The starting design is a 70-residue helical minibinder that lies against a bacterial PPC domain-containing protein, using mainly its first and third helices to cover a target helix and the neighboring strands. All structures and outcomes here come from a structural model, so they are plausible predictions that no experiment has checked.

Target sequence: MRSELIHREKNGLRTFALAFRPGDEVLRGITGFAGELGLDAAEVTGLGAFSSATLGYFDLEKRDYEEIPVGEQAEVLTLVGNIASFRGEPRPHLHAVLGRRDGSTVGGHLLEARVRPILEVVITESPGHLRRETDEETGLPLLSPRGRPR

Starting design: VDLDKLSPRRRFAVLNNRYNRARTIAALQDVAAKAERFRQIAKADGDKFYASLYRSLKREAEEKIARLRQ

The two are predicted to dock like this:
């Protein structure tokens, strides 16, 4: 994976371009990058292709993801999510929609993906703070904004 | 560096970098062993996110070992 700082706003907010190469794993790559650069509030978008992926569907009764394996080459039609602080650490949360060879789609929470031939990602820091806290009902690390009452 | 003393973020980053640089079965075996231990620590802390990342890292290290032995 290669990265470049492509913009810095006057208030210090950064925008990065990332290029994932064949064999790179997406979640480890984004998590490692966010940790190195202290990215604890950002938006993530991407396009490209995977050689394989594992998607998840959150089962509320089990309080866990059901895994949806994608063991074939697929187009990344959508990769979206954010990076927020959880327990003081940057935590990516990504969803994807993948296009299969026949044009059908499969989507869900992104648990794991291998890139081939490329994934192009833009990471844009968000103003303010994005925080996750464990939600007692689901057990998930959900966004917990600390906005002022109006 | 003692990985056990690092924050969760730094611990993962160091081990992931060791995986990316590993070229021998011995180095990959060390990565796989540490990934399993840190997976168990993450599970005990209720951190399914890092537990999943360490599981992925261990699996990849084991796959590379298998390929190198053939």
């Amino acid at each position: 994976m290669r990265s470049e700082l492509i913009h810095r706003e006057k208030n210090g907010l950064r925008t990065f371009a990332l290029a994932f190469r064949p064999g790179d794993e997406v979640l480890r790559g984004i998590t490692g990058f966010a940790g190195e650069l202290g990215l604890d509030a950002a938006e993530v978008t991407g396009l490209g292709a995977f050689s394989s992926a594992t998607l998840g569907y959150f089962d509320l009764e089990k309080r866990d993801y059901e895994e949806i394996p994608v063991g074939e080459q697929a187009e990344v039609l959508t990769l979206v999510g954010n990076i927020a602080s959880f327990r003081g650490e940057p935590r990516p949360h990504l969803h994807a929609v993948l296009g299969r060879r026949d044009g059908s789609t499969v989507g869900g929470h992104l648990l794991e993906a291998r890139v081939r031939p490329i994934l192009e990602v833009v990471i844009t820091e968000s103003p303010g703070h994005l925080r996750r806290e464990t939600d007692e009902e689901t057990g998930l690390p959900l966004l917990s904004p600390r906005g002022r009452p109006r | 560096v003692d990985l056990d003393k690092l924050s969760p973020r730094r611990r993962f980053a160091v081990l992931n970098n060791r995986y990316n640089r590993a070229r021998t079965i011995a180095a990959l075996q060390d990565v796989a062993a540490k990934a399993e231990r840190f997976r168990q620590i993450a599970k005990a802390d209720g951190d399914k996110f890092y537990a999943s990342l360490y599981r992925s890292l261990k699996r990849e290290a084991e796959e590379k070992i298998a390929r190198l032995r053939q």

On the binder's first helix, Arg9 rests against the target's Gly35, Glu89 and Pro90, and Phe12 against the target's Arg28 and Thr31. On the third helix, binder Phe49 sits among target Thr31, Arg91 and Pro92, while binder Leu53 and Leu57 both meet target Arg28. Salt bridges lie around these contacts, including those from binder Asp47, Lys48 and Arg55 to target Arg91, Asp64 and Glu67, respectively. Each round edits the best design so far, called the parent sequence, and is judged against it.

## Round 1: positions 50 and 53

Changing tyrosine 50 to phenylalanine and leucine 53 to alanine gives a design predicted to bind worse. In the parent sequence, binder Tyr50 lies against target Arg91, and binder Leu53 covers target Leu27, Arg28 and Thr31. The model cannot place the variant reliably, so there are no new contacts to inspect. Shrinking the leucine may leave a gap under the third helix, but its effect cannot be separated from the loss of the tyrosine hydroxyl. Neither edit is kept.

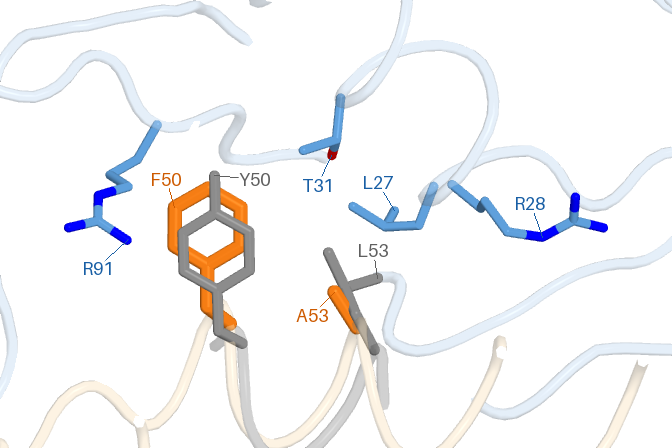
Tyrosine 50 to phenylalanine and leucine 53 to alanine, with old side chains in gray, new ones in orange, and target Leu27, Arg28, Thr31 and Arg91 in blue. Only one of the repeated predictions is pictured each time, with dashes for its possible hydrogen bonds; a bond that most other predictions lack is treated as absent in the text.

## Round 2: positions 50 and 60

With tyrosine 50 to glutamine and glutamate 60 to serine, the design is far more likely to bind, by the model. Binder Gln50 trades packing against target Arg91 for a hydrogen bond to target Glu89. The old Glu60 forms salt bridges with target Arg28 and Arg114 but also sits near the target's negative Glu112. Serine hydrogen-bonds to both arginines, which may preserve the link while relieving that repulsion. Either edit could supply the gain, and both enter the parent sequence.

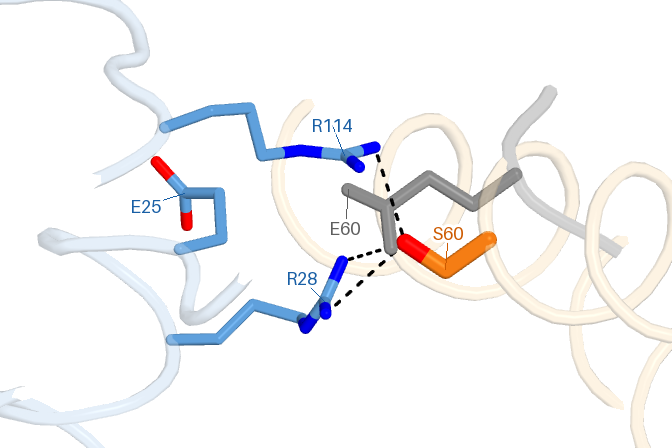
Glutamate 60 to serine, with target Glu25, Arg28 and Arg114.

## Round 3: position 59

Arginine 59 to lysine leaves predicted binding about the same. The arginine, on the third helix, forms a salt bridge with target Glu112, whereas the lysine only grazes target Arg114. That bridge appears to contribute little, as is common when water competes for charged groups. The parent sequence retains Arg59.

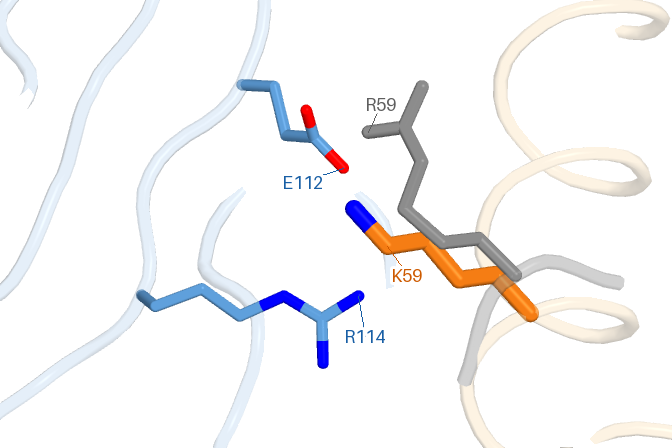
Arginine 59 to lysine, beside target Glu112 and Arg114.

## Round 4: position 19

The edit of tyrosine 19 to tryptophan, on the first helix, is computed to be unfavorable. Both rings make only glancing contact with target Arg28, so the extra bulk brings no new packing. The contacts do not explain the decline, and Tyr19 stays.

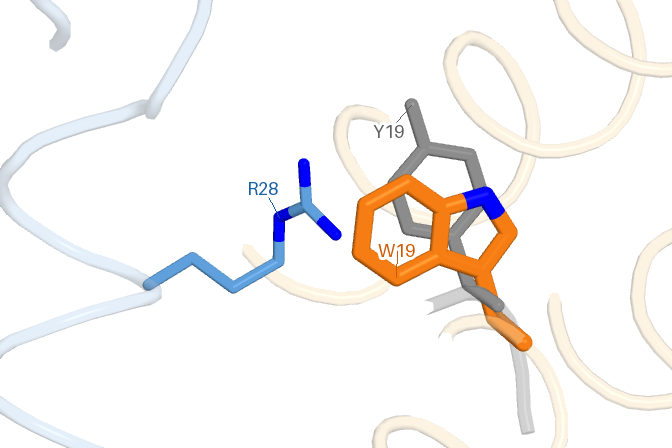
Tyrosine 19 to tryptophan, near target Arg28.

## Round 5: position 57

Changing leucine 57 to arginine makes the design far less likely to bind, by the model. The leucine lies against target Arg28, and the variant has no dependable placement on the target. A likely reason is that the edit replaces a nonpolar neighbor of that arginine with another positive charge. The parent sequence keeps Leu57.

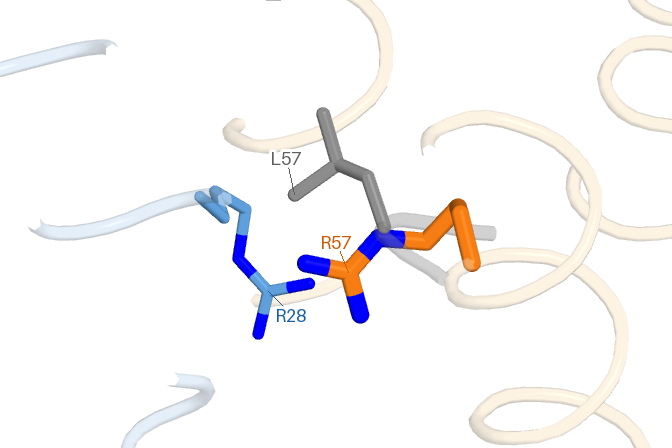
Leucine 57 to arginine, with target Arg28.

## Round 6: position 49

With phenylalanine 49 to histidine, the binder is predicted to bind worse. Histidine still meets target Arg91 and Pro92, but it hydrogen-bonds to target Thr31 where phenylalanine packs against it. Elsewhere, binder Arg9 loses contact with target Pro90, and binder Glu63 loses its salt bridge to target Arg114. The hydrogen bond apparently does not repay the loss of a larger, more hydrophobic ring, and the edit is dropped.

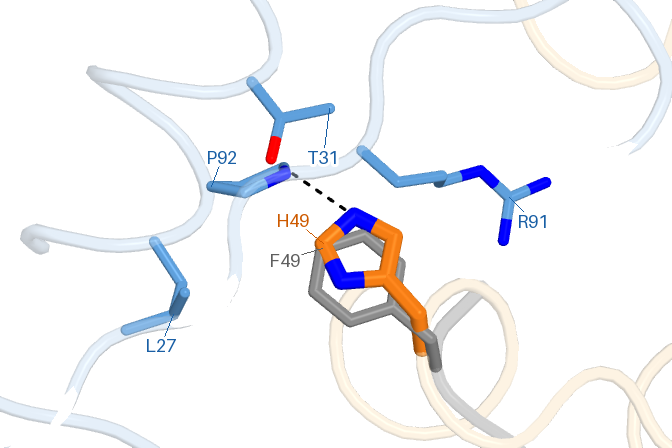
Phenylalanine 49 to histidine, among target Leu27, Thr31, Arg91 and Pro92.

## Round 7: position 49

Phenylalanine 49 to tryptophan is computed to be unfavorable. The larger ring touches the same target residues, Thr31, Arg91 and Pro92, while binder Arg9 comes away from target Gly35. Together with the histidine result, this suggests a site matched to phenylalanine in both size and polarity. Phe49 remains.

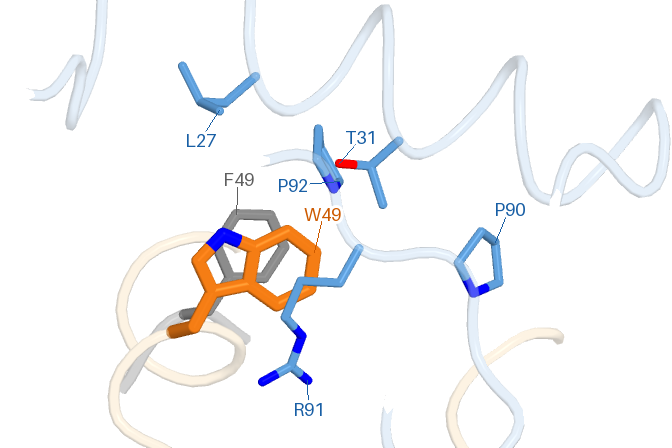
Phenylalanine 49 to tryptophan, among target Leu27, Thr31, Pro90, Arg91 and Pro92.

## Round 8: position 16

Editing asparagine 16 to arginine yields a design predicted to bind worse. In the current parent sequence, this first-helix asparagine only brushes target Arg28, and the arginine does no more than brush target Arg28 and Gly32. Bringing a positive charge near the target arginine may be the cost, though such light contacts are weak evidence. The edit is set aside.

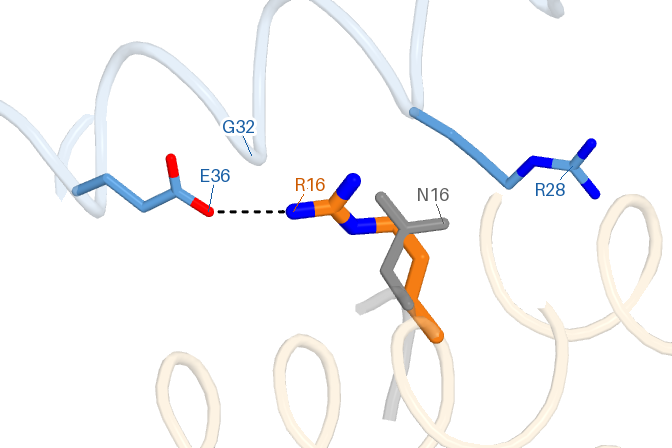
Asparagine 16 to arginine, with target Arg28, Gly32 and Glu36.

## Round 9: position 48

Lysine 48 to tyrosine is computed to be strongly unfavorable. The lysine, at the start of the third helix, forms a salt bridge with target Asp64. Tyrosine instead lies against target Phe58, Arg63, Tyr65 and Leu140 and hydrogen-bonds to the backbone of that Arg63, while binder Ser56 gains packing against target Glu112. The lost charge pair seems to matter more than all of this, a reminder that added contacts need not improve a design. Lys48 is retained.

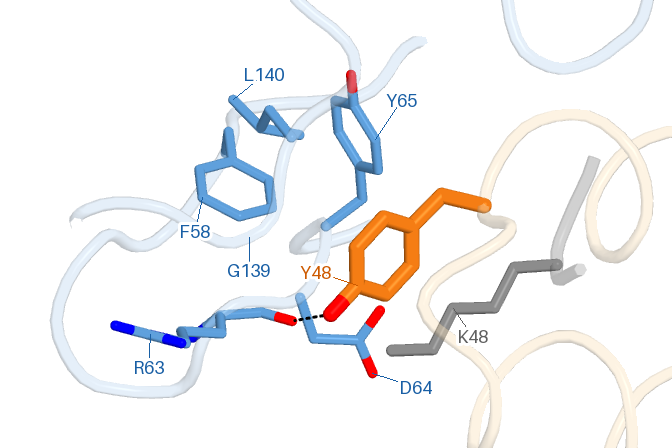
Lysine 48 to tyrosine, with target Phe58, Arg63, Asp64, Tyr65, Gly139 and Leu140.

## Round 10: position 60

After serine 60 to aspartate, the design is about as likely to bind as before, by the model. Hydrogen bonds to target Arg28 and Arg114 become salt bridges. Binder Arg55 gains a bridge to target Glu112 and binder Ser56 a hydrogen bond to target Arg114, but binder Glu63 loses its bridge to that arginine. These exchanges may cancel out, and a short polar residue seems acceptable here with or without a negative charge. Ser60 stays.

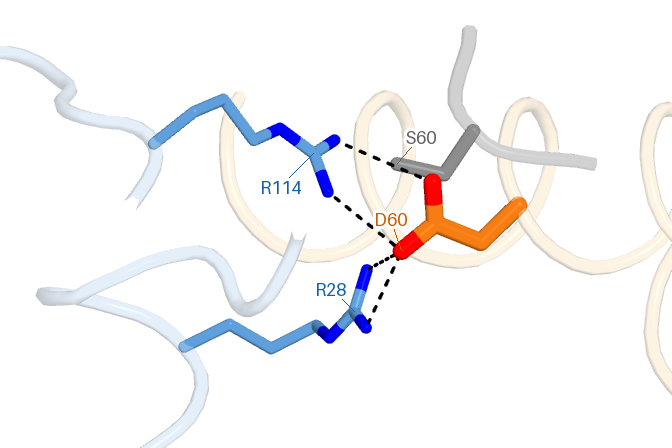
Serine 60 to aspartate, with target Arg28 and Arg114.

## Round 11: positions 57 and 59

Combining leucine 57 to glutamate with arginine 59 to lysine is computed to be roughly neutral. Binder Glu57 still lies against target Arg28 and adds a salt bridge to it, while Lys59 gives up the bridge to target Glu112 and finds no lasting partner. Since the lysine edit alone is neutral, glutamate appears to be tolerated too. The contrast with arginine in round 5 suggests that the sign of the charge matters at position 57. The parent sequence is unchanged.

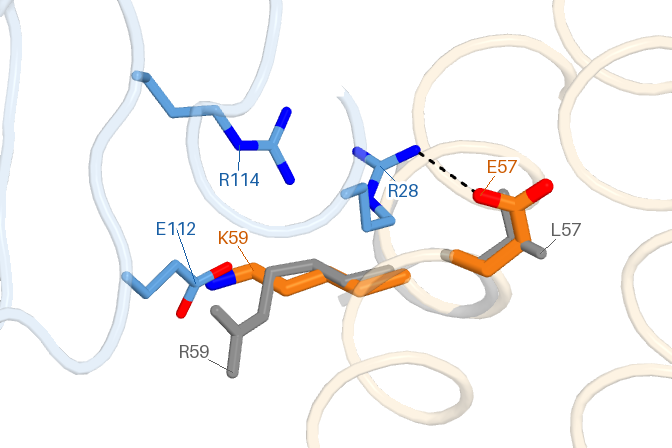
Leucine 57 to glutamate and arginine 59 to lysine, with target Arg28, Glu112 and Arg114.

## Round 12: positions 53 and 60

A design carrying leucine 53 to glutamate and serine 60 to aspartate is predicted to bind far worse. The model finds no trustworthy arrangement of the complex. Because the aspartate alone makes little difference, the edit at position 53 is the likely cause. Leucine there covers target Leu27, Arg28 and Thr31, and a carboxylate in its place would probably pay heavily for shedding water, even with an arginine nearby. Both edits are discarded.

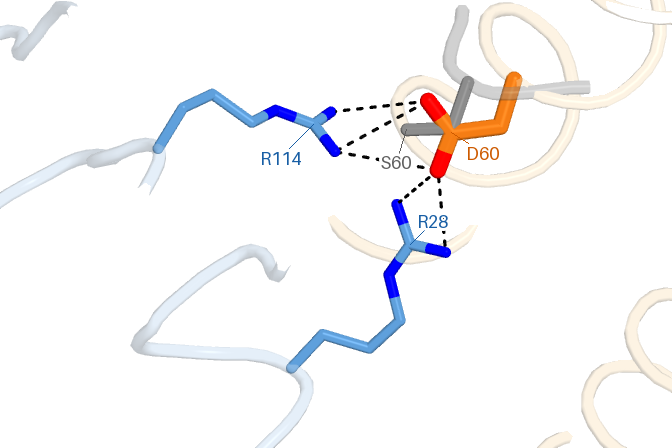
Serine 60 to aspartate, beside target Arg28 and Arg114.

## Round 13: position 56

Serine 56 to tryptophan makes no clear difference to predicted binding. The serine hydrogen-bonds to target Arg28 and Glu112. Tryptophan keeps a bond to the glutamate and spreads over target Glu25, Glu112 and Arg114, and the binder's first helix gains packing against target Arg28 and Gly35. However, binder Ser60 loses its hydrogen bonds to both target arginines. New packing seems to offset lost polar contacts, and Ser56 stays in the parent sequence.

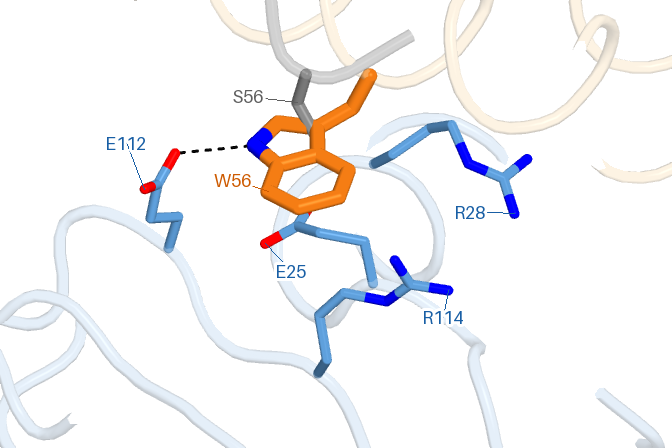
Serine 56 to tryptophan, with target Glu25, Arg28, Glu112 and Arg114.

## Round 14: position 9

Changing arginine 9 to leucine makes the design more likely to bind, by the model. Both residues rest against target Gly35, Glu89 and Pro90 and make a backbone hydrogen bond with that glutamate, so the contacts alone do not explain the gain. Perhaps the site uses only the nonpolar part of arginine, which leucine supplies with less flexibility and no charge to bury. Leu9 joins the parent sequence.

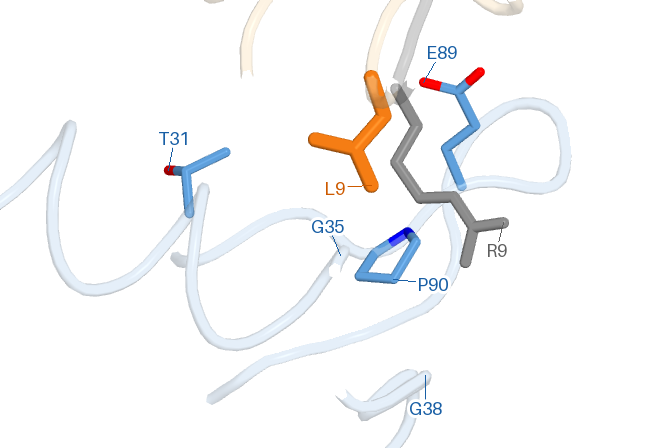
Arginine 9 to leucine, with target Thr31, Gly35, Gly38, Glu89 and Pro90.

## Round 15: position 13

Alanine 13 to isoleucine is computed to be favorable. The alanine, one helical turn from binder Leu9, has no consistent contact with the target, whereas isoleucine reaches target Gly35 and Glu36. Glycine leaves an open patch on a helix, which the larger side chain plausibly covers. Binder Lys48 and Ser56 also gain packing against target Asp64 and Glu112, respectively, although binder Pro8 leaves target Glu89. Ile13 is carried forward.

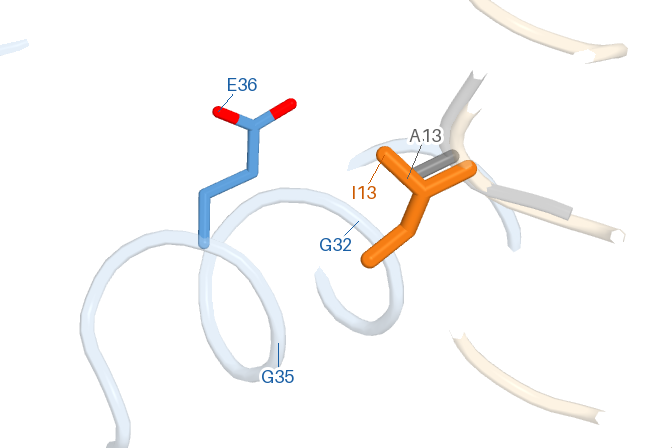
Alanine 13 to isoleucine, with target Gly32, Gly35 and Glu36.

## Round 16: positions 48 and 56

Together, lysine 48 to glutamate and serine 56 to tyrosine leave the design less likely to bind, by the model. Binder Glu48 loses the salt bridge to target Asp64 and makes no stable contact in its place. Binder Tyr56 lies against target Leu111 and Glu112 and hydrogen-bonds to target Glu67. Rounds 9 and 13 make the charge reversal the more plausible cause, but neither edit is tested alone. Neither is kept.

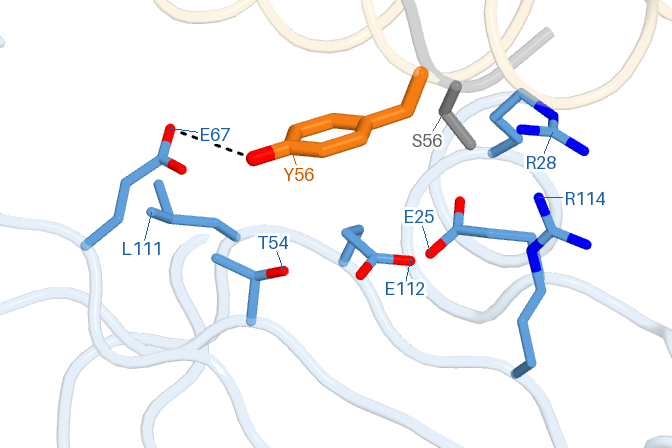
Serine 56 to tyrosine, with target Glu25, Arg28, Thr54, Glu67, Leu111, Glu112 and Arg114.

## Round 17: positions 13 and 49

With isoleucine 13 to leucine and phenylalanine 49 to tryptophan, the binder is predicted to bind worse. Leu13 keeps contact with target Gly35 but shifts from target Glu36 to Gly32. Trp49 has the same partners as phenylalanine, and binder Asn16 loses its packing against target Arg28. The tryptophan, unfavorable by itself in round 7, could account for the result, which leaves the leucine's effect unknown. The parent sequence stands.

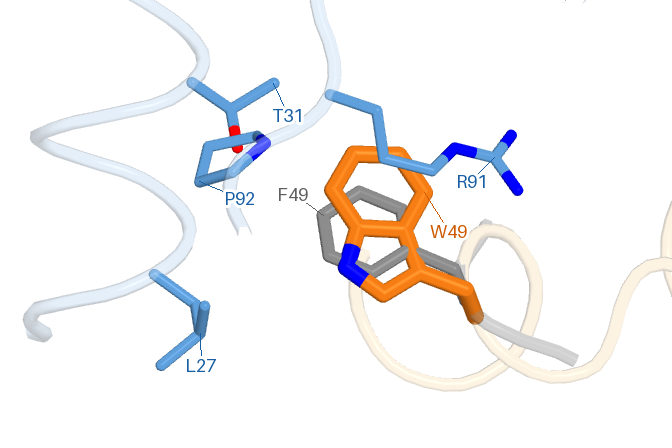
Phenylalanine 49 to tryptophan, with target Leu27, Thr31, Arg91 and Pro92.

## Round 18: position 55

Arginine 55 to isoleucine is computed to be about neutral. The salt bridge to target Glu67 disappears, and isoleucine makes no persistent contact with the target. Binder Lys48, Phe49 and Ser56 also lose some packing. Like the bridge from position 59, this one appears dispensable, but with nothing gained the edit is not kept.

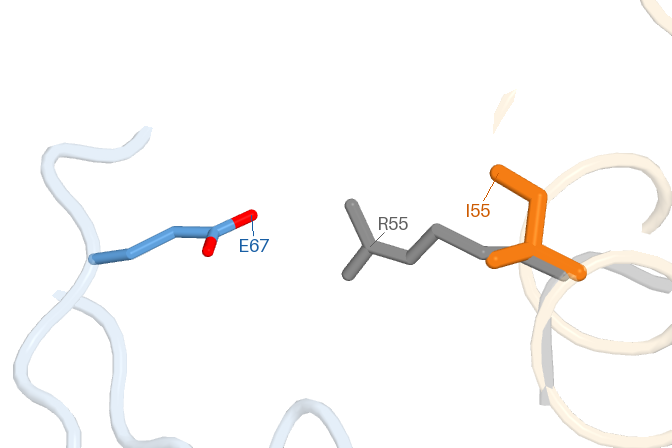
Arginine 55 to isoleucine, near target Glu67.

## The best design and what the target favors

The best design is the parent sequence from round 15, which is predicted to bind far better than the start. It carries arginine 9 to leucine, alanine 13 to isoleucine, tyrosine 50 to glutamine and glutamate 60 to serine.

Final design: VDLDKLSPLRRFIVLNNRYNRARTIAALQDVAAKAERFRQIAKADGDKFQASLYRSLKRSAEEKIARLRQ

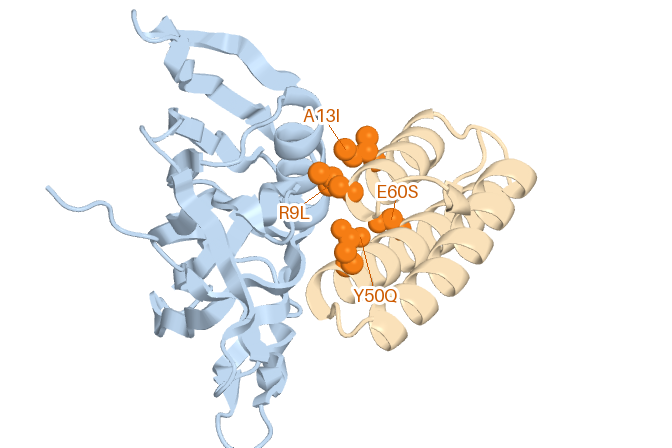
The whole final complex, with the target in pale blue, the binder in pale orange and the side chains that differ from the start as orange spheres.

The predictions favor a binder that covers the target helix from Leu27 to Glu36, and the adjacent strand from Glu89 to Pro92, with well-fitted nonpolar side chains. The binder's first helix supplies Leu9, Phe12 and Ile13, and its third supplies Phe49, Leu53 and Leu57. Position 49 prefers phenylalanine to histidine or tryptophan, and position 53 appears to need a hydrophobic residue such as leucine. Position 57 also accepts glutamate, which can pair with target Arg28.

Around this core, the predictions favor lysine at binder position 48, facing target Asp64, and a short serine or aspartate at position 60, facing target Arg28 and Arg114. Glutamine at binder position 50 is supported only as part of a pair with the serine edit. Binder positions 55, 56 and 59 look more forgiving.

The changes to avoid, by the model, are positive charge near target Arg28 from binder positions 16 or 57, loss of the lysine at 48, tryptophan at 19 or 49, and a charged or probably a much smaller side chain at 53.